# Mutating a nanobody against a Lactobacillus DUF2922 protein

The target is a DUF2922 domain-containing protein from Lactobacillus.

Target sequence: MKKVLKLKFKTAENKTSMITVRYPKENLAADVVKAAMQKIVDADSFEKNGVKVYAKIVGAEYYTTQTDDIFASDAKAE

Starting nanobody: DVQLQESGGGLVQAGGSLRLSCAASGSLLSAFMVGWWRQAPGKEREFVARILGGSNPRLADSVKGRFTISIDSAENTLALQMNRLKPEDTAVYYCFALDEGDYWGQGTQVTVSS

Backbone model:
């Protein structure tokens, strides 16, 4: 399984923005994650086209994907 | 009482380079967020660079392409490599860690002369 942590925000124009953290620690406390996200919002150091990218906190989630191969063919396609 | 301690600051000419280091006690560099903030005279403390979850580095737009943040696991230090320094980079630079609380270093002065 592959697991990432997604930190979800809104821009100053109320559009979606997100930070993806690969190889996250498991079972991070909500308060720790929220405090980190608040530091990002307060940083006021990230703009795109004059719009603050991380303006509001929406939420955070672990996102897990799993692939179960049925088969894998030899990739030597000559 | 101090769990983070910065070193490597000093006086440097514009265009020059400095490497800041932050020594951490215990596993504090495994905190969810570690990074560097700076404060120039008369200004609010501002974000410079961070690493989330040990693997997601991000730099402030003002230093992107000039600064690099990294963790040296063998030395248990957080580093900030600062290249092409400008007078506006003059500030006290603070090491920061966040886990179940905010941890700040005492700061190291960086002065960039023209």
């Amino acid at each position: 399984m592959k697991k990432v942590l997604k930190l979800k925000f809104k821009t100053a124009e109320n559009k979606t923005s997100m930070i993806t953290v690969r190889y996250p620690k498991e079972n991070l406390a909500a308060d720790v994650v929220k405090a980190a996200m608040q530091k990002i919002v307060d940083a006021d150091s990230f703009e795109k086209n004059g719009v603050k990218v991380y303006a509001k906190i929406v939420g955070a989630e672990y996102y897990t994907t799993q692939t179960d191969d049925i088969f894998a063919s030899d990739a030597k396609a000559e | 009482d101090v769990q983070l301690q910065e070193s490597g600051g000093g006086l440097v000419q514009a265009g020059g380079s400095l490497r800041l280091s932050c020594a951490a006690s215990g596993s504090l560099l495994s905190a969810f967020m570690v990074g560097w903030w700076r404060q120039a005279p008369g200004k609010e403390r501002e974000f410079v660079a961070r690493i989330l979850g040990g693997s997601n580095p991000r730099l402030a737009d003002s230093v992107k392409g000039r600064f690099t943040i990294s963790i040296d696991s063998a030395e248990n230090t957080l580093a900030l490599q600062m290249n092409r320094l400008k007078p506006e980079d003059t500030a006290v630079y603070y090491c920061f860690a966040l886990d179940e609380g905010d941890y700040w270093g005492q700061g190291t002065q960086v002065t960039v002369s023209s």

Every structure and binding outcome here comes from computation rather than measurement.

## Met33 to Glu, Arg58 to Lys, Asp102 to Glu

Problem: The binder's Met33 lies against target Ala36, Lys39 and Ile40, its Arg58 meets target Phe46, and its Asp102 forms a salt bridge with target Lys39. Does this variant gain or lose predicted affinity?

Solution: Neither, so the starting design remains the incumbent. The binder shifts, Glu33 only grazes target Ile40, and Lys58 disengages. Glu102 keeps the bridge and adds packing, which, with new contacts elsewhere, may offset the losses.

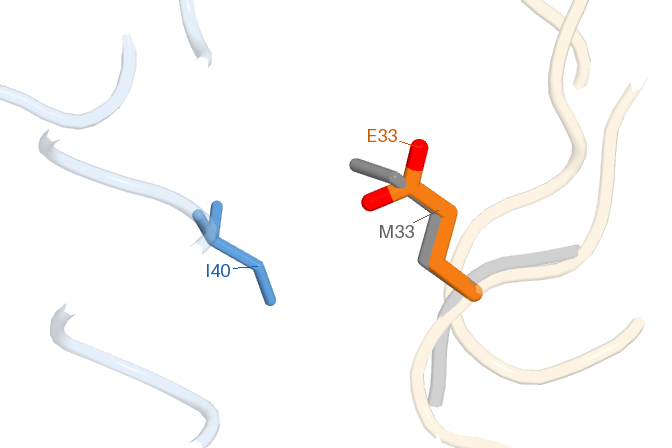
Met33 to Glu near target Ile40, with the old binder overlaid on the new pose (old side chain gray, new orange, target residues blue). Only one of the repeated predictions is pictured each time, with dashes for its possible hydrogen bonds; the discussion ignores those that don't recur across predictions.

## Ser30 to Gln, Glu100 to Gln, Asp102 to Glu

Problem: Ser30's backbone hydrogen-bonds to target Lys25, Glu100 brushes target Val32, and Asp102 pairs with target Lys39. Should we expect these mutations to improve binding?

Solution: Yes, improvement is predicted, and this becomes the incumbent. Both glutamines make only light contact, while Glu102 packs against target Lys39 as well as pairing with it. Glutamate's extra reach may help, though no mutation is isolated.

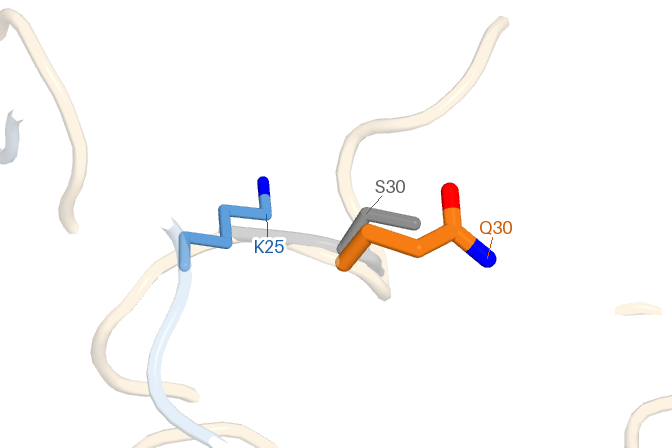
Ser30 to Gln beside target Lys25.

## Gly54 to Pro, Pro57 to Ala, Leu59 to Gln

Problem: None of these CDR2 residues holds a steady contact. Does replacing them make the modelled binder less effective?

Solution: No, more effective, and all three mutations carry forward. Pro54 rests on target Tyr23, Gln59 skims target Phe46, and Ala57 stays free. Proline may both fit the aromatic ring and stiffen the loop, but its share is unknown.

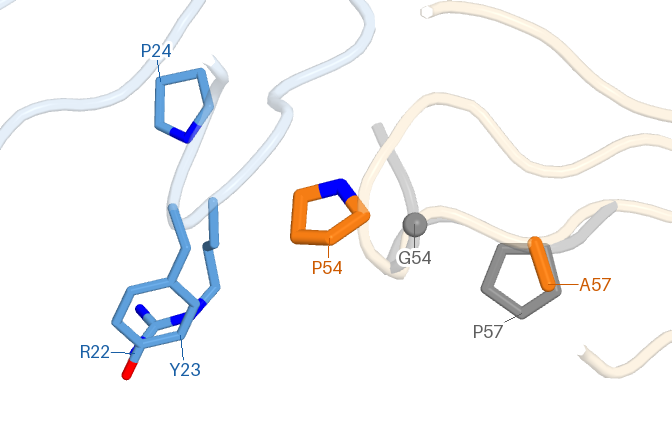
Gly54 to Pro and Pro57 to Ala, with target Arg22, Tyr23 and Pro24.

## Leu52 to Arg, Gln59 to Leu, Phe96 to Pro

Problem: Leu52 sits on target Val21, Gln59 skims target Phe46, and Phe96 lies against target Lys39. Are these mutations predicted to help or hurt?

Solution: They hurt greatly, and no reliable pose emerges. Arginine may put charge into a hydrophobic patch, and proline may disrupt a binder strand.

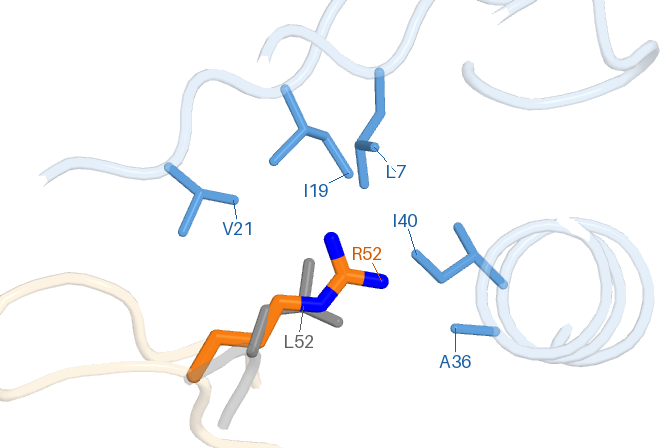
Leu52 to Arg, overlaid on the earlier pose near target Ile19, Val21 and Ile40.

## Ser55 to Gly, Gln59 to Leu, Leu98 to Ile

Problem: Ser55 now has no stable partner, Gln59 grazes target Phe46, and Leu98 covers target Val32, Ala35 and Ala36. Does predicted affinity rise or fall?

Solution: It falls sharply. In a shifted pose, Ile98 meets target Ala36, Lys39 and Ile40, while binder Met33 loses most of that patch. Gly55 and Leu59 make no lasting contact. Isoleucine, branching nearer the backbone, may fit this helix poorly.

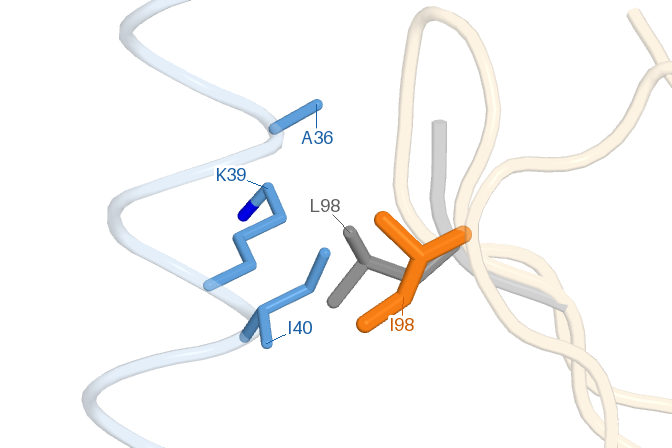
Leu98 to Ile in the new pose, with target Ala36, Lys39 and Ile40.

## Asp99 to Met

Problem: Asp99 forms a salt bridge with target Lys25. Should we expect methionine to improve the binder?

Solution: No, expect a decline. Met99 finds no steady partner, the binder moves, and its Phe32 and Met33 lose some helix contacts. The charge pair probably helps hold the pose.

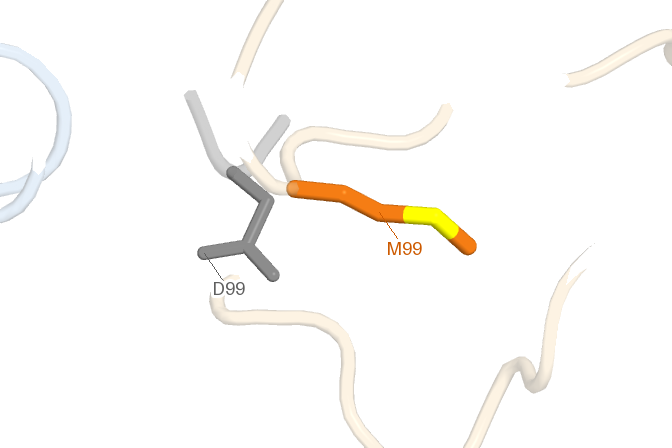
Asp99 to Met in the new pose, with no target residue near enough to draw.

## Arg50 to Tyr, Arg58 to Asn, Phe96 to Ser

Problem: Arg50 brushes target Ile19 and Ile40, Arg58 meets target Phe46, and Phe96 meets target Lys39. Is this variant predicted to bind less effectively?

Solution: Yes, less effectively. Tyr50 settles against target Ile40 and Phe46, and Asn58 retains the Phe46 contact, but Ser96 disengages. Losing the ring at 96 may outweigh the new packing.

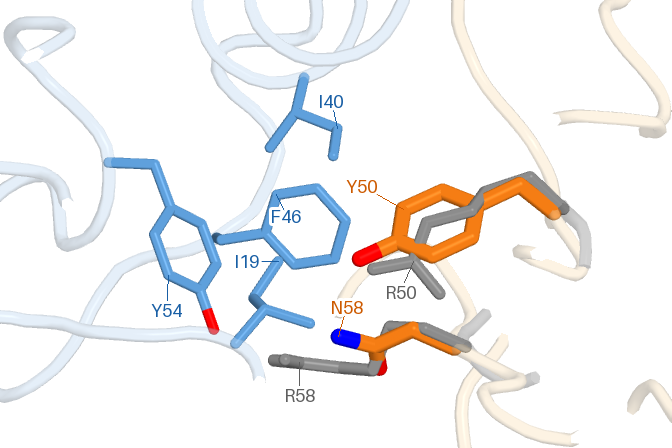
Arg50 to Tyr and Arg58 to Asn, with target Ile19, Ile40, Phe46 and Tyr54.

## Gln30 to Trp, Phe96 to Glu, Asp99 to Phe

Problem: Gln30's backbone and Asp99's charge now both engage target Lys25, while Phe96 rests on target Lys39. Does this set help or hurt modelled binding?

Solution: It hurts badly. The pose shifts, with Trp30 against target Lys25 and Phe99 just reaching target Ala36. Glu96 makes no steady contact, despite being acidic. The added rings apparently cannot replace what is lost.

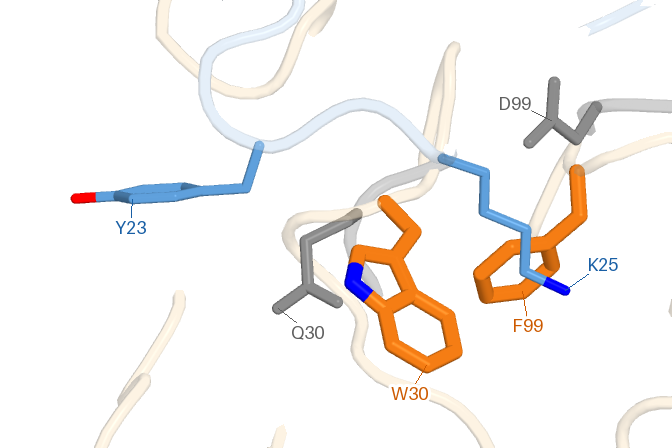
Gln30 to Trp and Asp99 to Phe in the new pose, with target Tyr23 and Lys25.

## Leu52 to Pro, Gly53 to Leu, Arg58 to Gly

Problem: Leu52 contacts target Val21, Gly53 skims target Val21 and Pro24, and Arg58 meets target Phe46. Is predicted affinity gained or lost?

Solution: It is lost. The binder shifts, Pro52 lands on target Ile19 and Thr20, and neither Leu53 nor Gly58 engages. Proline restricts a backbone while glycine frees it, so CDR2 may be reshaped.

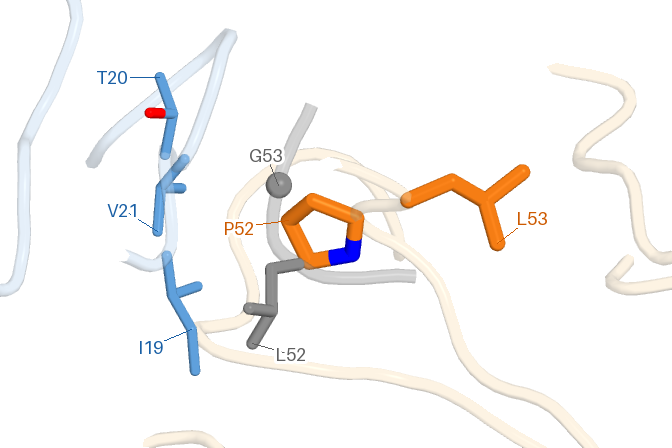
Leu52 to Pro and Gly53 to Leu in the new pose, with target Ile19, Thr20 and Val21.

## Arg58 to Tyr, Phe96 to Glu, Gln100 to Glu

Problem: Arg58 leans on target Phe46, Phe96 on target Lys39, and Gln100 grazes target Val32. Should we expect improvement?

Solution: No, expect a steep decline. The binder docks differently, with Tyr58 hydrogen-bonding to target Tyr23's backbone and touching target Pro24 and Lys25. Glu100 pairs with target Lys48, and Glu96 has no partner. These new contacts seem a poor substitute for the earlier fit.

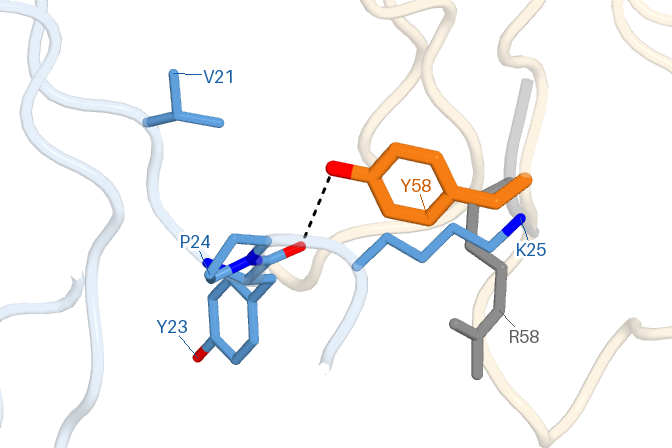
Arg58 to Tyr in the new pose, with target Tyr23, Pro24 and Lys25.

## Met33 to Trp, Leu52 to Glu, Arg58 to Phe

Problem: Met33 spans target Ala36, Lys39 and Ile40, Leu52 covers target Val21, and Arg58 meets target Phe46. Do these mutations weaken predicted binding?

Solution: Yes, greatly. In a displaced pose, Trp33 reaches target Phe46, Glu52 only brushes target Ile19, and Phe58 is unengaged. Extra bulk at 33 and a charge facing nonpolar residues may both contribute.

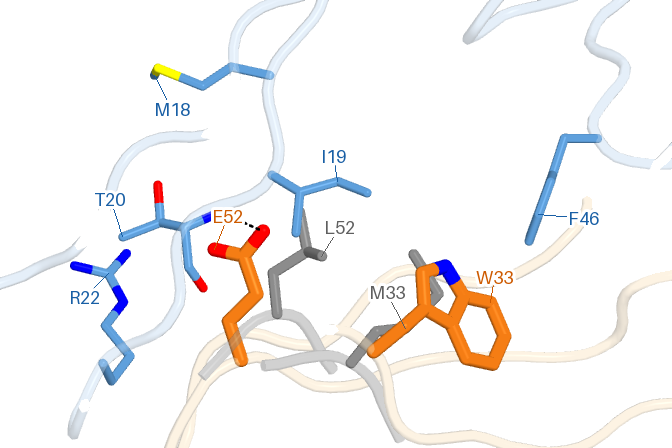
Leu52 to Glu and Met33 to Trp in the new pose, with target Ile19, Thr20 and Phe46.

## Phe32 to Leu, Leu52 to Ser, Phe96 to Val

Problem: Phe32 nestles among target Leu5, Leu7, Leu28, Val32, Val33 and Ala36. Leu52 meets target Val21, and Phe96 target Lys39. Are smaller side chains predicted to help or hurt?

Solution: They hurt severely. Leu32 keeps only target Val33 and Ala36, Ser52 moves to target Ile19, and Val96 loses contact. The variant probably buries too little hydrophobic surface.

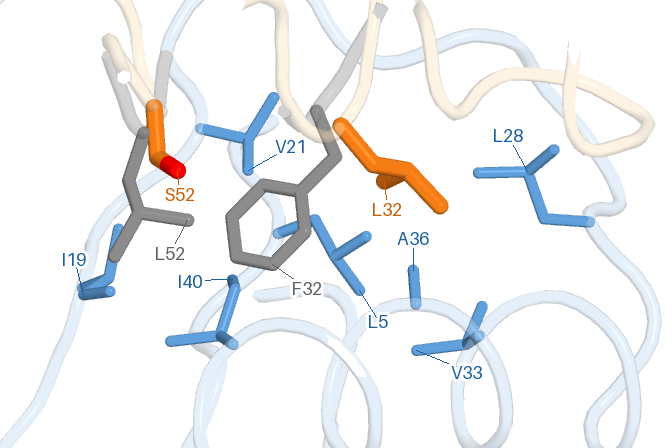
Phe32 to Leu and Leu52 to Ser in the new pose, with target Ile19, Val21, Val33 and Ala36.

## Leu98 to Tyr

Problem: Leu98 lies along target Val32, Ala35 and Ala36. Does tyrosine raise or lower predicted affinity?

Solution: It lowers it greatly. Tyr98 keeps those partners and adds target Lys39, while binder Phe32 loses target Val32. The contacts do not explain so large a drop, though leucine's shape may matter.

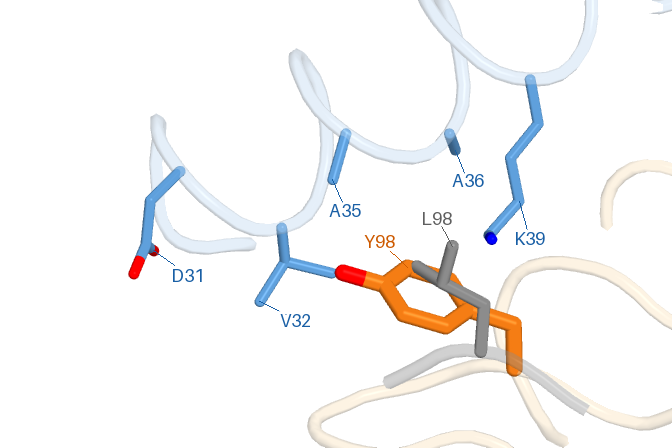
Leu98 to Tyr, with target Val32, Ala35, Ala36 and Lys39.

## Met33 to Trp

Problem: Met33 fits against target Ala36, Lys39 and Ile40. Should we expect tryptophan alone to improve binding?

Solution: No, a decline is predicted. Trp33 keeps the same partners, but binder Phe47 loses target Phe46 and binder Asn56 loses target Val21. The rigid ring may disturb neighbouring packing.

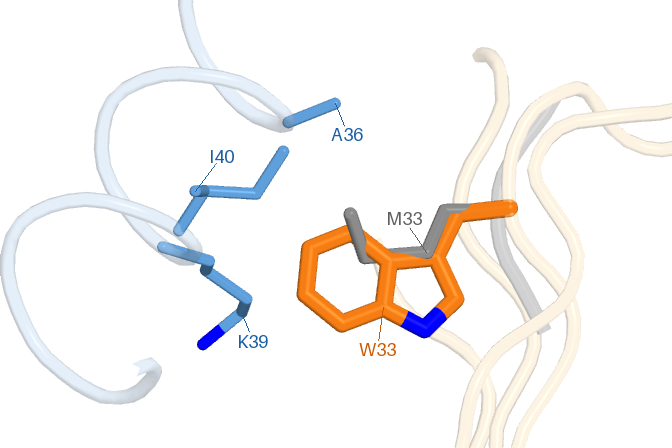
Met33 to Trp, with target Ala36, Lys39 and Ile40.

## Gly53 to Ala

Problem: Gly53 lightly contacts target Val21 and Pro24. Does alanine make the modelled binder less effective?

Solution: No, more effective, and it becomes the incumbent. Ala53 packs against target Lys25. A methyl group probably fills a small space and steadies the loop. Leucine here makes no such contact, though that variant carries other mutations.

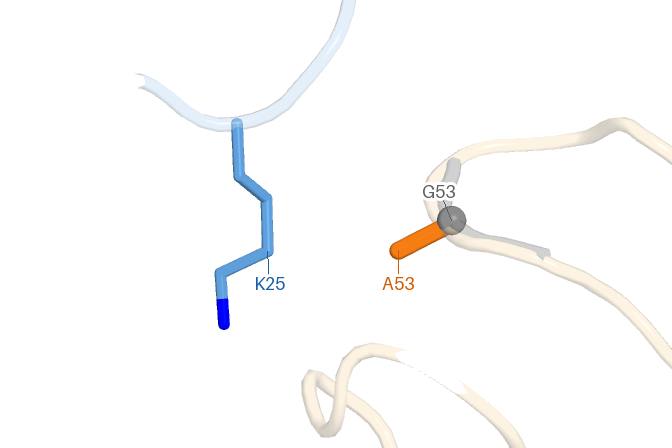
Gly53 to Ala beside target Lys25.

## Leu52 to Lys, Pro54 to Tyr, Phe96 to Trp

Problem: Leu52, Pro54 and Phe96 rest on target Val21, Tyr23 and Lys39, respectively. Do these replacements help or hurt predicted binding?

Solution: They hurt greatly, leaving no trustworthy pose to inspect. Charge at 52 and crowding by larger rings are plausible causes.

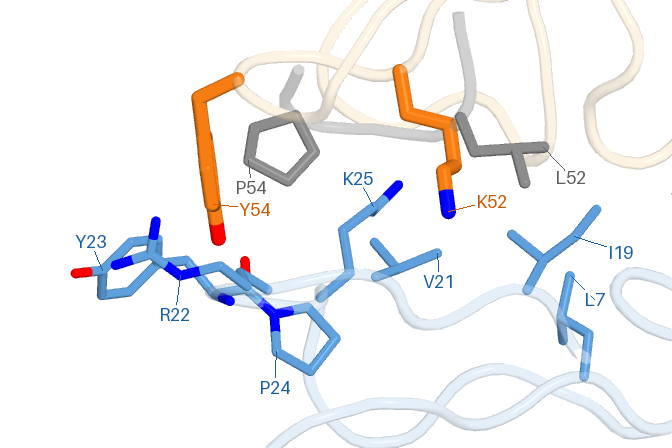
Leu52 to Lys and Pro54 to Tyr, overlaid on the earlier pose near target Ile19, Val21 and Tyr23.

## Phe32 to Val, Pro54 to Phe, Asp99 to Gln

Problem: Phe32 contacts target Leu5, Leu28, Val32, Val33 and Ala36. Pro54 meets target Tyr23, and Asp99 pairs with target Lys25. Does this variant gain or lose predicted affinity?

Solution: It loses a great deal. The new valine misses target Leu5 and Val33, Phe54 takes over target Lys25 from binder Ala53, and Gln99 merely grazes target Val32. An underfilled pocket and a broken salt bridge probably both matter.

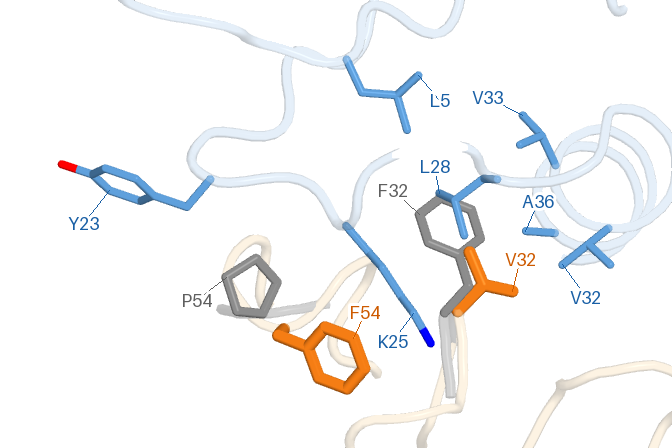
Phe32 to Val and Pro54 to Phe, with target Leu5, Tyr23, Lys25, Leu28 and Val32.

## What this target wants

The best design, predicted to bind far better than the start, carries Ser30 to Gln, Gly53 to Ala, Gly54 to Pro, Pro57 to Ala, Leu59 to Gln, Glu100 to Gln and Asp102 to Glu.

Final nanobody: DVQLQESGGGLVQAGGSLRLSCAASGSLLQAFMVGWWRQAPGKEREFVARILAPSNARQADSVKGRFTISIDSAENTLALQMNRLKPEDTAVYYCFALDQGEYWGQGTQVTVSS

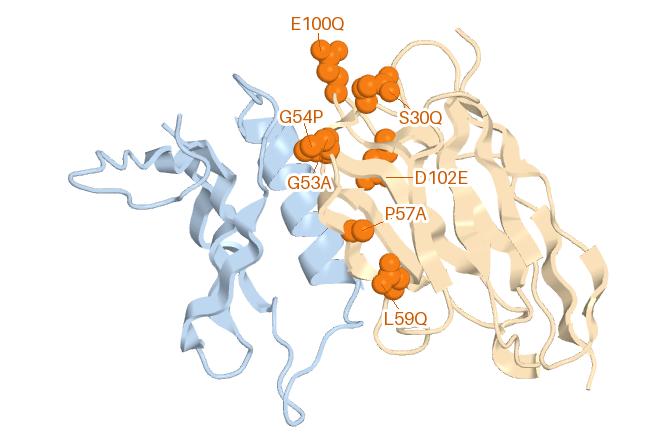
The final complex, with the target pale blue, the binder pale orange and side chains that differ from the start as orange spheres.

The predictions favor a closely fitted hydrophobic centre on the binder: aromatic Phe32 in the target's leucine and valine pocket, Met33 and Leu98 along the helix around target Ala36, and Leu52 on target Val21. Binder Phe47 and Arg58 cover target Phe46, while binder Asn56 and Asp61 hydrogen-bond to the target's backbone.

Around that centre, they favor acids facing lysines: Asp99 for target Lys25, and Glu102 for target Lys39, against which binder Phe96 also packs. Compact Ala53 and Pro54 suit the target loop bearing Tyr23 and Lys25.

Single mutations argue against large rings at binder positions 33 and 98, and against removing the acid at 99. Variants that shrink Phe32 or replace Leu52 or Phe96 are all predicted to bind worse, although those mutations always come with others.